Student: The binder covers a patch of strands, helices and loops on a bacterial GCN5 family acetyltransferase, where acidic side chains mix with aromatic ones.

The target is: MWDEVLEYRVWCSPHRGAPDEADGNDYYFVFETYDAALTYARQAVGAEEPLALVLQREYIDEPEPGQFLHVRDERITEWPVEFLARPRRTDRTIPDFLAPDAPANRLDILRGVAR

The starting antibody Fv is: VH: QVQLQESGPGLVKPSETLSLTCTVSGGSMFLSSVYWGWIRQPPGKGLEWIGSIYYSGNTYYNPSLKSRVTISVDTSKNQFSLKMNSMTAADTAVYYCARESRLILPITPRHATRAFDYWGQGTLVTVSS VL: QSALTQPPSVSGAPGQRVAISCTGSSADVRRGYRVHWYQQLPRTAPKLLIYGNSNRPSGVPDRFSGSQSGTSASLVITGLQPEDEADYFCQSLDRREKAHVFGTGTKVTVL

Predicted complex (target, then binder):
């Protein structure tokens, strides 16, 4: 689950043949839309597939296998764009996951691979 | 914590193909900031990078080994693999799998460097008849 | 084949300071190119000790420090302890080959 995409990023690596514009370091460009990021990534030598910078206002953590923790703090993370297929967070998303009667496949639901 | 574990035969005959698998646990290989790498170390000697793979299947190889190396990934099994053809006695080494991470530089926030931040325990491969 | 040269060995008494150099023979260690350091304890896998010349990952003691100047990088261990006895490798990018290159390695002995 996720709340918002803040920007799209395209990383470039001199190791992959990108221009060495940062003393051998990887560097990235920011795009407002996926389509702009994808267009750049397909044209530029040494560019990687676009990433989404994702905001989660609240989330579920799993510090140990099977132990879930509701975190009431924001998190900003780079995601593969494919992960945006996961459902947007609603007021029911976390309560339904943590409910005593939550379905056995609740992780698959949270990850957008089941209903 | 991410953990890596090599598996495969410890003995390979000359001219045969080495096949190793690395199983990733404690996290998904479906990570946007990492490559998955193979590095070897002949007994008593230094480290040699073999190649790395992105979760999408894009690969980079050490040019000196490229002609006989194939790295592949199976994200559904959380595994990546190494094949190395035409093994010789000079290929006897400990083979490590490792995570090649893009690490943000504190002073230059839109730049990153690449380093191997998690390693498997290594597996000795001996090439002998 | 490695293009990064390190001294084969250094030694020090407990509590002392030791330094390990990493020098690019083909100028691979240039201004701006980042150098990383790995510690390899006996019969174990390497562990990332320093990245980007001078940054310590979480859990690495502050007695380990790194720097880069000109064509050379340096790893410094202060307050040397018996558990620091290990092999140390530098690593950087070979610009021409576009390949990760490791240094020749340095054995640190604690006397």
């Amino acid at each position: 689950m996720w709340d918002e995409v803040l920007e799209y990023r395209v990383w470039c690596s001199p190791h992959r043949g990108a221009p060495d514009e940062a003393d051998g370091n990887d560097y990235y460009f920011v795009f407002e839309t996926y389509d702009a990021a994808l267009t750049y990534a397909r044209q530029a030598v040494g560019a990687e597939e676009p990433l989404a910078l994702v905001l989660q206002r609240e989330y579920i953590d799993e510090p140990e296998p099977g132990q879930f923790l509701h975190v009431r703090d924001e998190r900003i993370t780079e995601w593969p764009v494919e992960f945006l297929a996961r459902p947007r967070r609603t007021d029911r998303t976390i309560p339904d996951f943590l409910a005593p009667d939550a379905p056995a496949n609740r992780l698959d639901i949270l990850r957008g691979v089941a209903r | 914590q991410v953990q890596l574990q090599e598996s495969g035969p410890g003995l390979v005959k000359p001219s045969e193909t080495l096949s190793l698998t690395c199983t990733v646990s404690g996290g998904s290989m479906f990570l946007s900031s990492v490559y998955w790498g193979w590095i070897r170390q002949p007994p008593g000697k230094g480290l040699e990078w073999i190649g790395s793979i992105y979760y999408s299947g894009n690969t980079y190889y050490n040019p000196s080994l490229k002609s006989r190396v194939t790295i592949s990934v199976d994200t559904s099994k959380n595994q990546f693999s190494l094949k190395m053809n035409s093994m010789t006695a000079a290929d006897t080494a400990v083979y490590y799998c490792a995570r090649e991470s893009r690490l943000i530089l504190p002073i230059t926030p839109r730049h990153a460097t690449r380093a191997f931040d998690y390693w498997g325990q290594g597996t000795l491969v001996t090439v002998s008849s | 084949q490695s293009a990064l040269t390190q001294p084969p060995s250094v030694s020090g008494a407990p509590g002392q300071r030791v330094a390990i150099s990493c020098t690019g023979s083909s100028a691979d260690v240039r201004r701006g190119y980042r150098v990383h350091w790995y510690q390899q304890l006996p019969r174990t896998a390497p562990k990332l000790l320093i990245y980007g010349n001078s940054n310590r990952p979480s859990g690495v003691p502050d007695r380990f420090s790194g720097s880069q100047s000109g064509t050379s990088a340096s790893l410094v261990i202060t307050g040397l302890q018996p558990e620091d006895e290990a092999d140390y490798f530098c690593q950087s990018l070979d610009r021409r080959e576009k390949a990760h290159v490791f240094g020749t390695g340095t054995k640190v002995t604690v006397l």

Tutor: We mark binder residues HC or LC for the heavy or light chain, numbered sequentially along each. Residues without a prefix are the target's. Every structure and binding effect here is a model prediction, not an experimental finding.

Student: What is the predicted effect of HC R102M on binding?

Tutor: Decline, and a large one. HC Arg102 in CDR-H3 lies against Trp11 and forms salt bridges with Asp26 and Glu48. The methionine variant has no reliable pose. A neutral side chain cannot pair with those acids, which probably explains the loss.

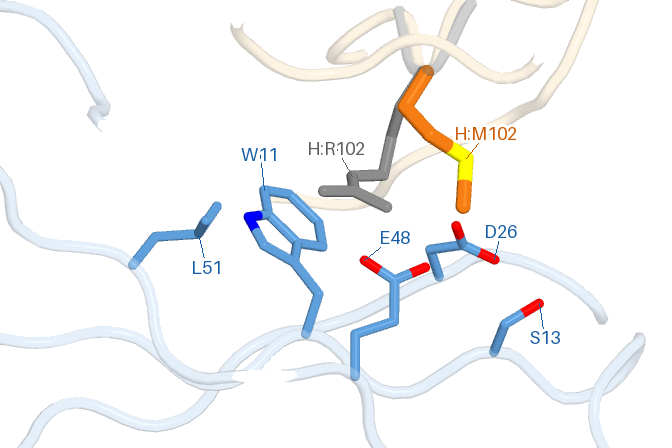
HC R102M is overlaid on the earlier pose near Trp11, Asp26 and Glu48, with the old side chain gray, the new one orange and target residues blue. Each close-up shows one of several predicted models, with close polar atoms joined by dashes; some don't hold up in repeat predictions, and the text doesn't count them.

Student: Is LC H100F worth making?

Tutor: Not for binding; little change is expected. LC His100 in CDR-L3 has no steady contact, whereas phenylalanine meets His15. Elsewhere, HC Arg102 trades its Asp26 salt bridge for one with Glu78. Gains and losses may cancel, and we keep the starting design.

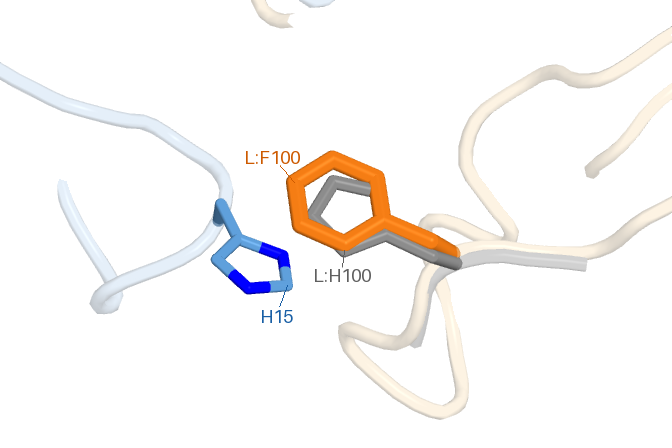
LC H100F is shown beside His15.

Student: Which way does affinity move with HC Y60F?

Tutor: Downward, in the prediction. HC Tyr60 in CDR-H2 rests on His15, and with phenylalanine the binder cannot be placed confidently. Only the hydroxyl is removed, so it seems to matter, though the contacts do not show why.

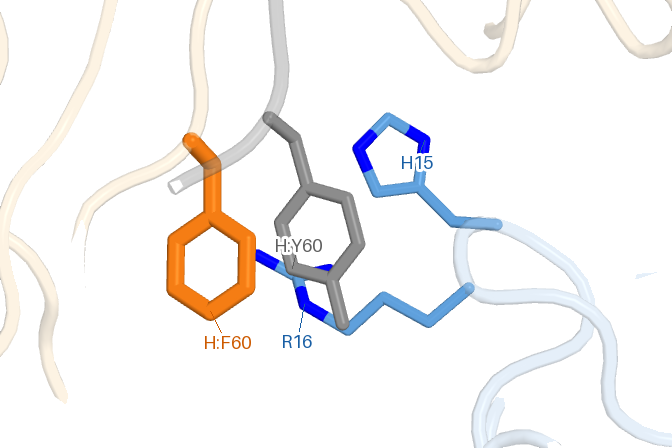
HC Y60F is shown with His15 and Arg16.

Student: Might HC F30W bind more poorly?

Tutor: No, predicted binding is similar. Either ring at this CDR-H1 position leans on Phe83, so the larger one apparently adds little. HC Arg114 also loses its salt bridge to Glu48. The mutation is not kept.

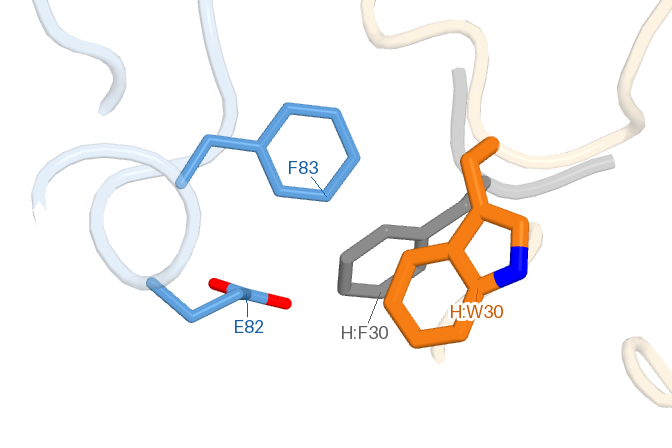
HC F30W is shown near Glu82 and Phe83.

Student: What would you anticipate from LC Y33S?

Tutor: A predicted improvement, making this the current lead. LC Tyr33 in CDR-L1 hydrogen-bonds to Asp20 and lies against Asp23 and Gly24, while serine only grazes Asp23. Elsewhere, HC Tyr35 switches from Arg16 to His15, and HC Arg110 reaches Val30. Since local contact shrinks, the benefit may come from the binder settling differently.

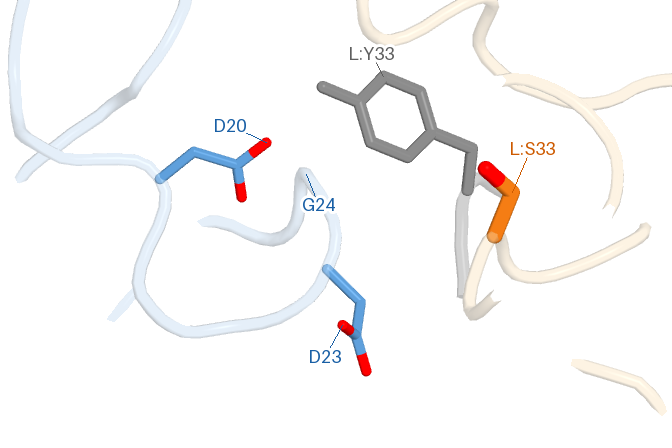
LC Y33S is shown with Asp20, Asp23 and Gly24.

Student: Give me a verdict on the predicted effect of adding HC S32Y.

Tutor: Improvement. HC Ser32 in CDR-H1 touches Leu51, yet tyrosine finds no steady partner, so its own contacts do not explain the gain. Hydrogen bonds appear from HC Tyr35 to Glu48 and from HC Arg114 to His15, suggesting an indirect effect. The current lead now carries LC Y33S + HC S32Y.

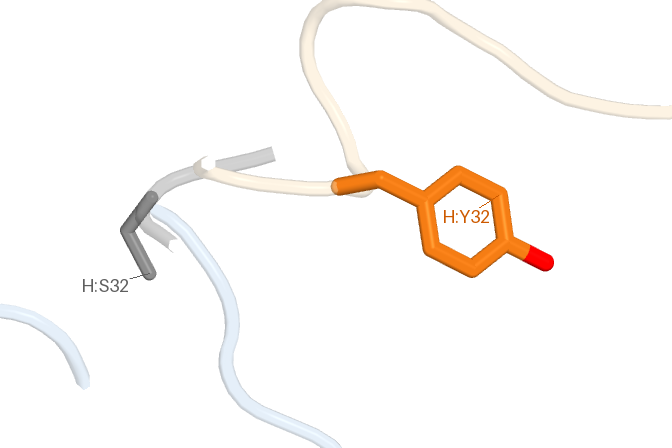
HC S32Y is shown with the old binder overlaid on the new pose and no target residue close enough to draw.

Student: Is HC L31S + HC S33E + HC Y60I + LC G32R worth trying?

Tutor: Probably not; binding is predicted to fall sharply. In CDR-H1, HC Ser31 loses leucine's contact with Phe83, HC Glu33 loses serine's light touch on Leu51, and HC Phe30 also leaves Phe83. HC Ile60 keeps His15 and adds Arg16, while LC Arg32 merely brushes Asp23, as glycine does. Losing hydrophobic packing may hurt, but no single mutation can be blamed.

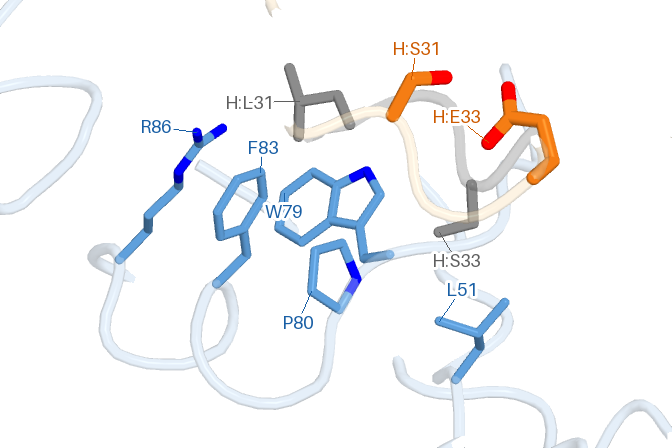
HC S33E + HC L31S is shown near Leu51, Pro80 and Phe83.

Student: Where does affinity go with HC Y54R + HC Y60F + HC R102K + LC R95K?

Tutor: Steeply downward, the model predicts. In the current lead, HC Tyr54 hydrogen-bonds to Glu48, HC Tyr60 meets His15, HC Arg102 pairs with Asp26 and Glu48, and LC Arg95 pairs with Asp20 and Asp23. The variant has no trustworthy pose. Lysine keeps the charge but lacks arginine's flat hydrogen-bonding group, which could matter, although HC Y60F is already unfavorable alone.

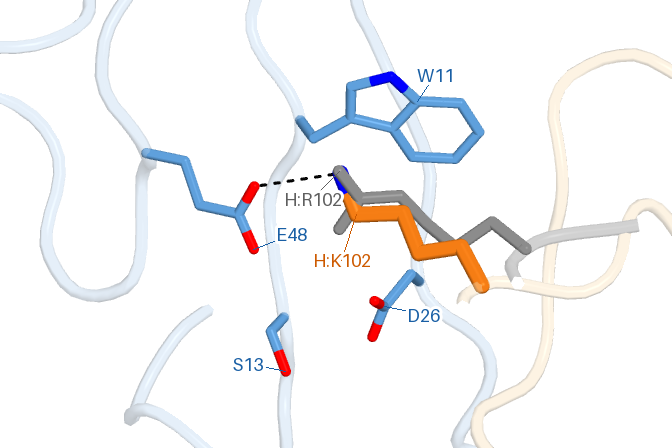
HC R102K is shown with Trp11, Ser13, Asp26 and Glu48.

Student: Might HC Y60V weaken binding?

Tutor: Yes, much poorer binding is expected. Valine still touches His15, but HC Tyr35 moves from His15 to Arg16, and HC Arg110 loses Val30. Taken with the phenylalanine result, this suggests that tyrosine's reach and hydroxyl both help seat the binder against this helix.

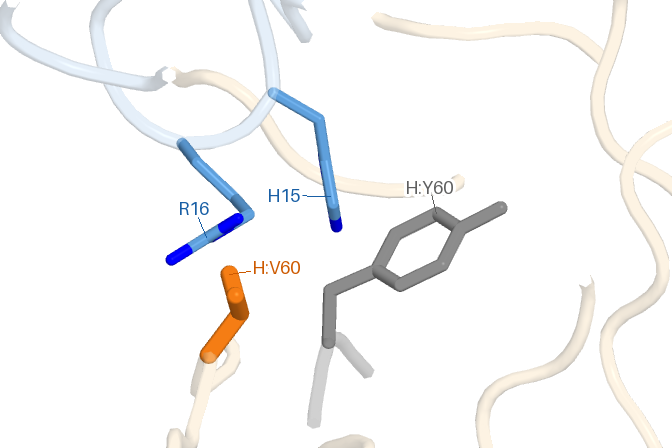
HC Y60V is shown beside His15 and Arg16.

Student: What outcome would you expect from HC L31I?

Tutor: Essentially no predicted change, so the current lead stands. Isoleucine retains leucine's contact with Phe83 and adds Trp79. Either hydrophobic side chain seems to suit this aromatic patch, and the extra contact brings no evident benefit.

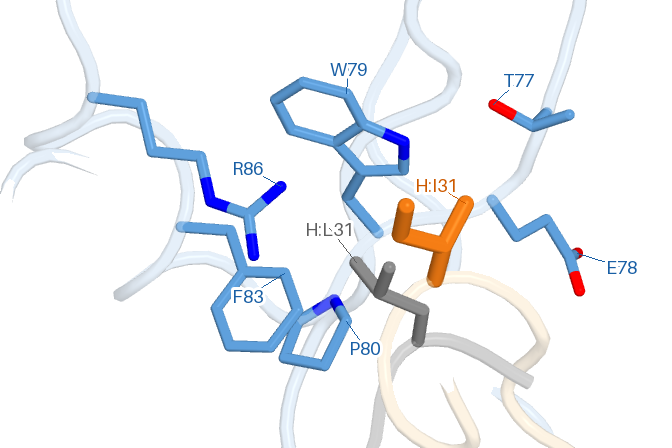
HC L31I is shown near Trp79, Pro80 and Phe83.

Student: How would you sum up HC R102V?

Tutor: A large predicted decline. Arginine lies against Trp11 while pairing with Asp26 and Glu48, and no dependable pose emerges with valine. Both long and short hydrophobic replacements fare badly, so this site probably needs charge together with reach.

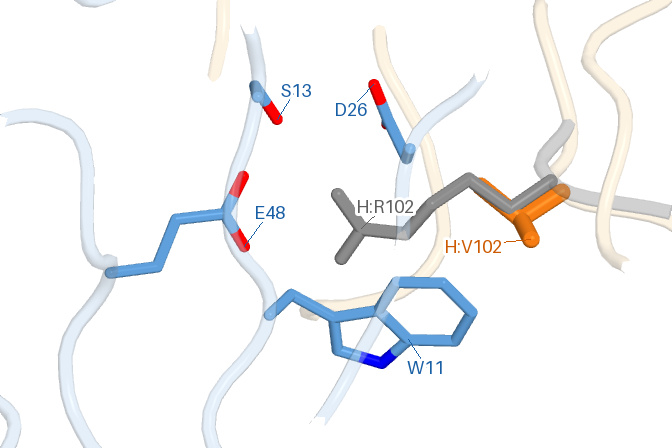
HC R102V is overlaid on the earlier pose near Trp11, Asp26 and Glu48.

Student: Is HC R110K worthwhile?

Tutor: Probably not; binding is predicted to drop. Lysine preserves this CDR-H3 residue's backbone hydrogen bond and packing with Tyr28, but loses Val30. Arginine's broader tip may cover that strand better. Elsewhere, LC Lys98 leaves Pro14.

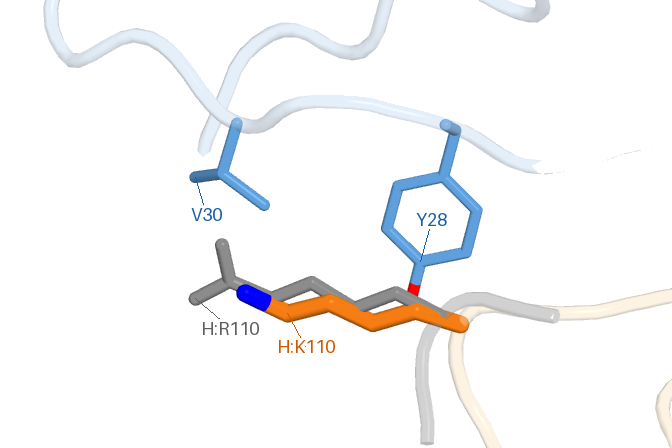
HC R110K is shown with Tyr28 and Val30.

Student: In which direction does HC T113H take affinity?

Tutor: Far downward, by prediction. HC Thr113 only skims Asn25, and the histidine variant cannot be placed reliably. The position lies between HC Ala112 and HC Arg114, which both engage Asp26, so a bulky ring might distort that stretch of CDR-H3.

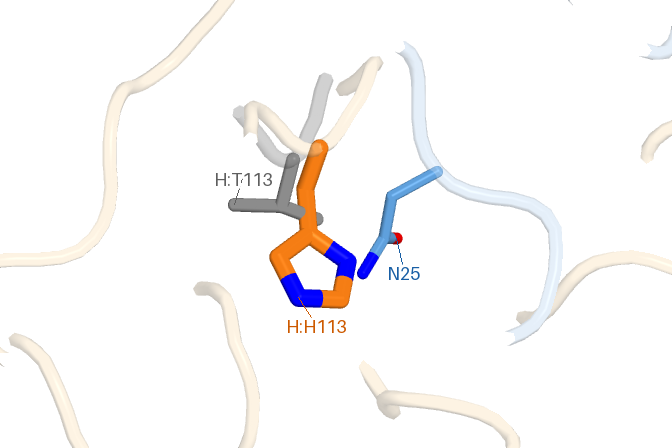
HC T113H is shown beside Asn25.

Student: Might HC F30S + HC R110P + HC T113V + HC R114H bind less well?

Tutor: Yes, poorer binding is expected. HC Ser30 gives up Phe83. HC Pro110 still touches Tyr28 but loses Val30 and the backbone hydrogen bond, consistent with proline lacking an amide hydrogen. HC Val113 skims Asn25 like threonine. HC His114 loses His15 and exchanges the Asp26 salt bridge for a hydrogen bond. These effects cannot be separated.

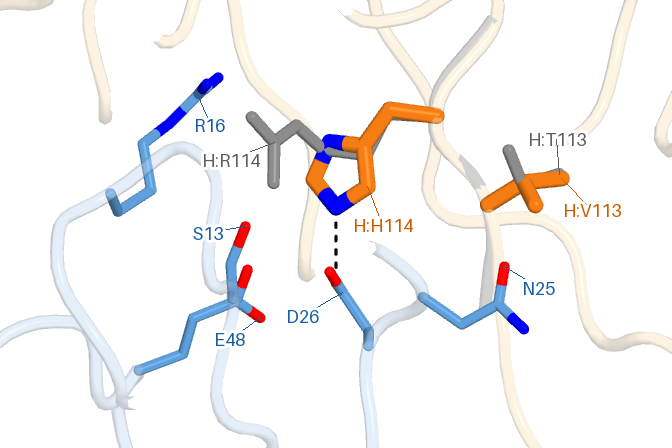
HC R114H + HC T113V is shown near Asn25, Asp26 and Glu48, with the old binder overlaid on the new pose.

Student: What do you anticipate from HC I104L + HC T113V + LC S33F + LC R34K?

Tutor: A predicted improvement, and this becomes the current lead. HC Leu104 keeps isoleucine's contact with Trp11, and HC Val113 still skims Asn25. LC Phe33 has no steady contact, whereas serine grazes Asp23. LC Lys34 replaces a faint touch on Asn25 with a salt bridge to Asp23. Nearby, HC His111 leaves Ala22, meets Tyr27 and hydrogen-bonds to Asn25. The new polar contacts plausibly help, but no mutation earns the credit alone.

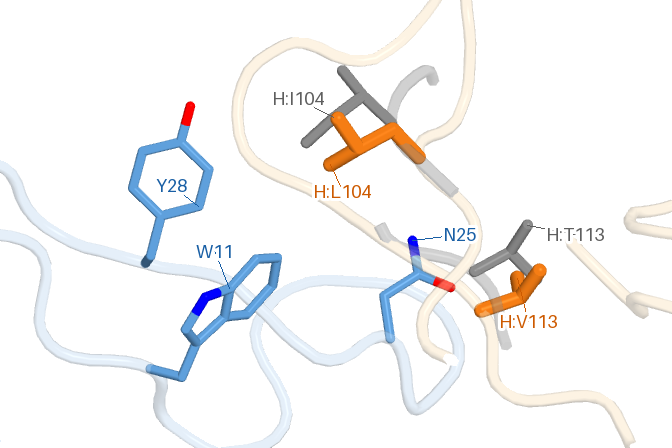
HC I104L + HC T113V is shown with Trp11, Asn25 and Tyr28.

Student: Which design is best overall?

Tutor: That one. Relative to the start it carries HC S32Y + HC I104L + HC T113V + LC Y33F + LC R34K. It is predicted to bind far better, with moderate confidence in the modelled interface.

Its sequence is: VH: QVQLQESGPGLVKPSETLSLTCTVSGGSMFLYSVYWGWIRQPPGKGLEWIGSIYYSGNTYYNPSLKSRVTISVDTSKNQFSLKMNSMTAADTAVYYCARESRLLLPITPRHAVRAFDYWGQGTLVTVSS VL: QSALTQPPSVSGAPGQRVAISCTGSSADVRRGFKVHWYQQLPRTAPKLLIYGNSNRPSGVPDRFSGSQSGTSASLVITGLQPEDEADYFCQSLDRREKAHVFGTGTKVTVL

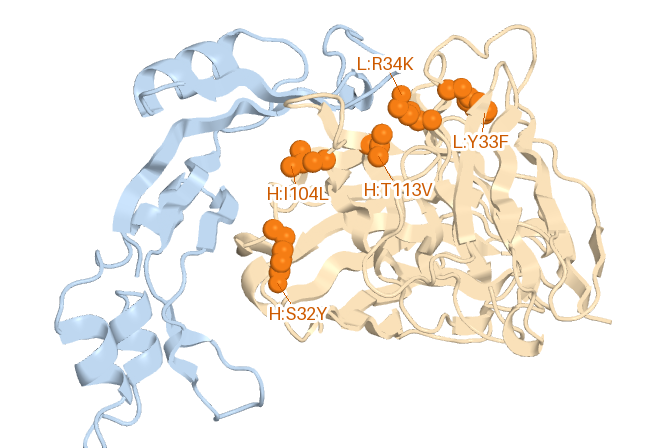
The final complex shows the target in pale blue and the binder in pale orange, with side chains that differ from the start as orange spheres.

Student: So what does this target want from a binder?

Tutor: The predictions favor positive side chains facing its acids: HC Arg102 and HC Arg114 at Asp26 and Glu48, LC Arg95 at Asp20 and Asp23, and LC Lys34 at Asp23. They favor CDR-H3 backbone bonds from HC Arg110 to Tyr28 and HC Ala112 to Asp26, an aliphatic residue at HC 104 against Trp11, tyrosine at HC 60 against His15, and an aromatic ring at HC 30 against Phe83. Tyrosine at HC 32 and its removal from LC 33 appear to help indirectly.

They argue against hydrophobic replacements for HC Arg102, phenylalanine or valine at HC 60, lysine at HC 110 and histidine at HC 113. Overall, they favor preserving the charged core and adjusting the loosely engaged positions around it.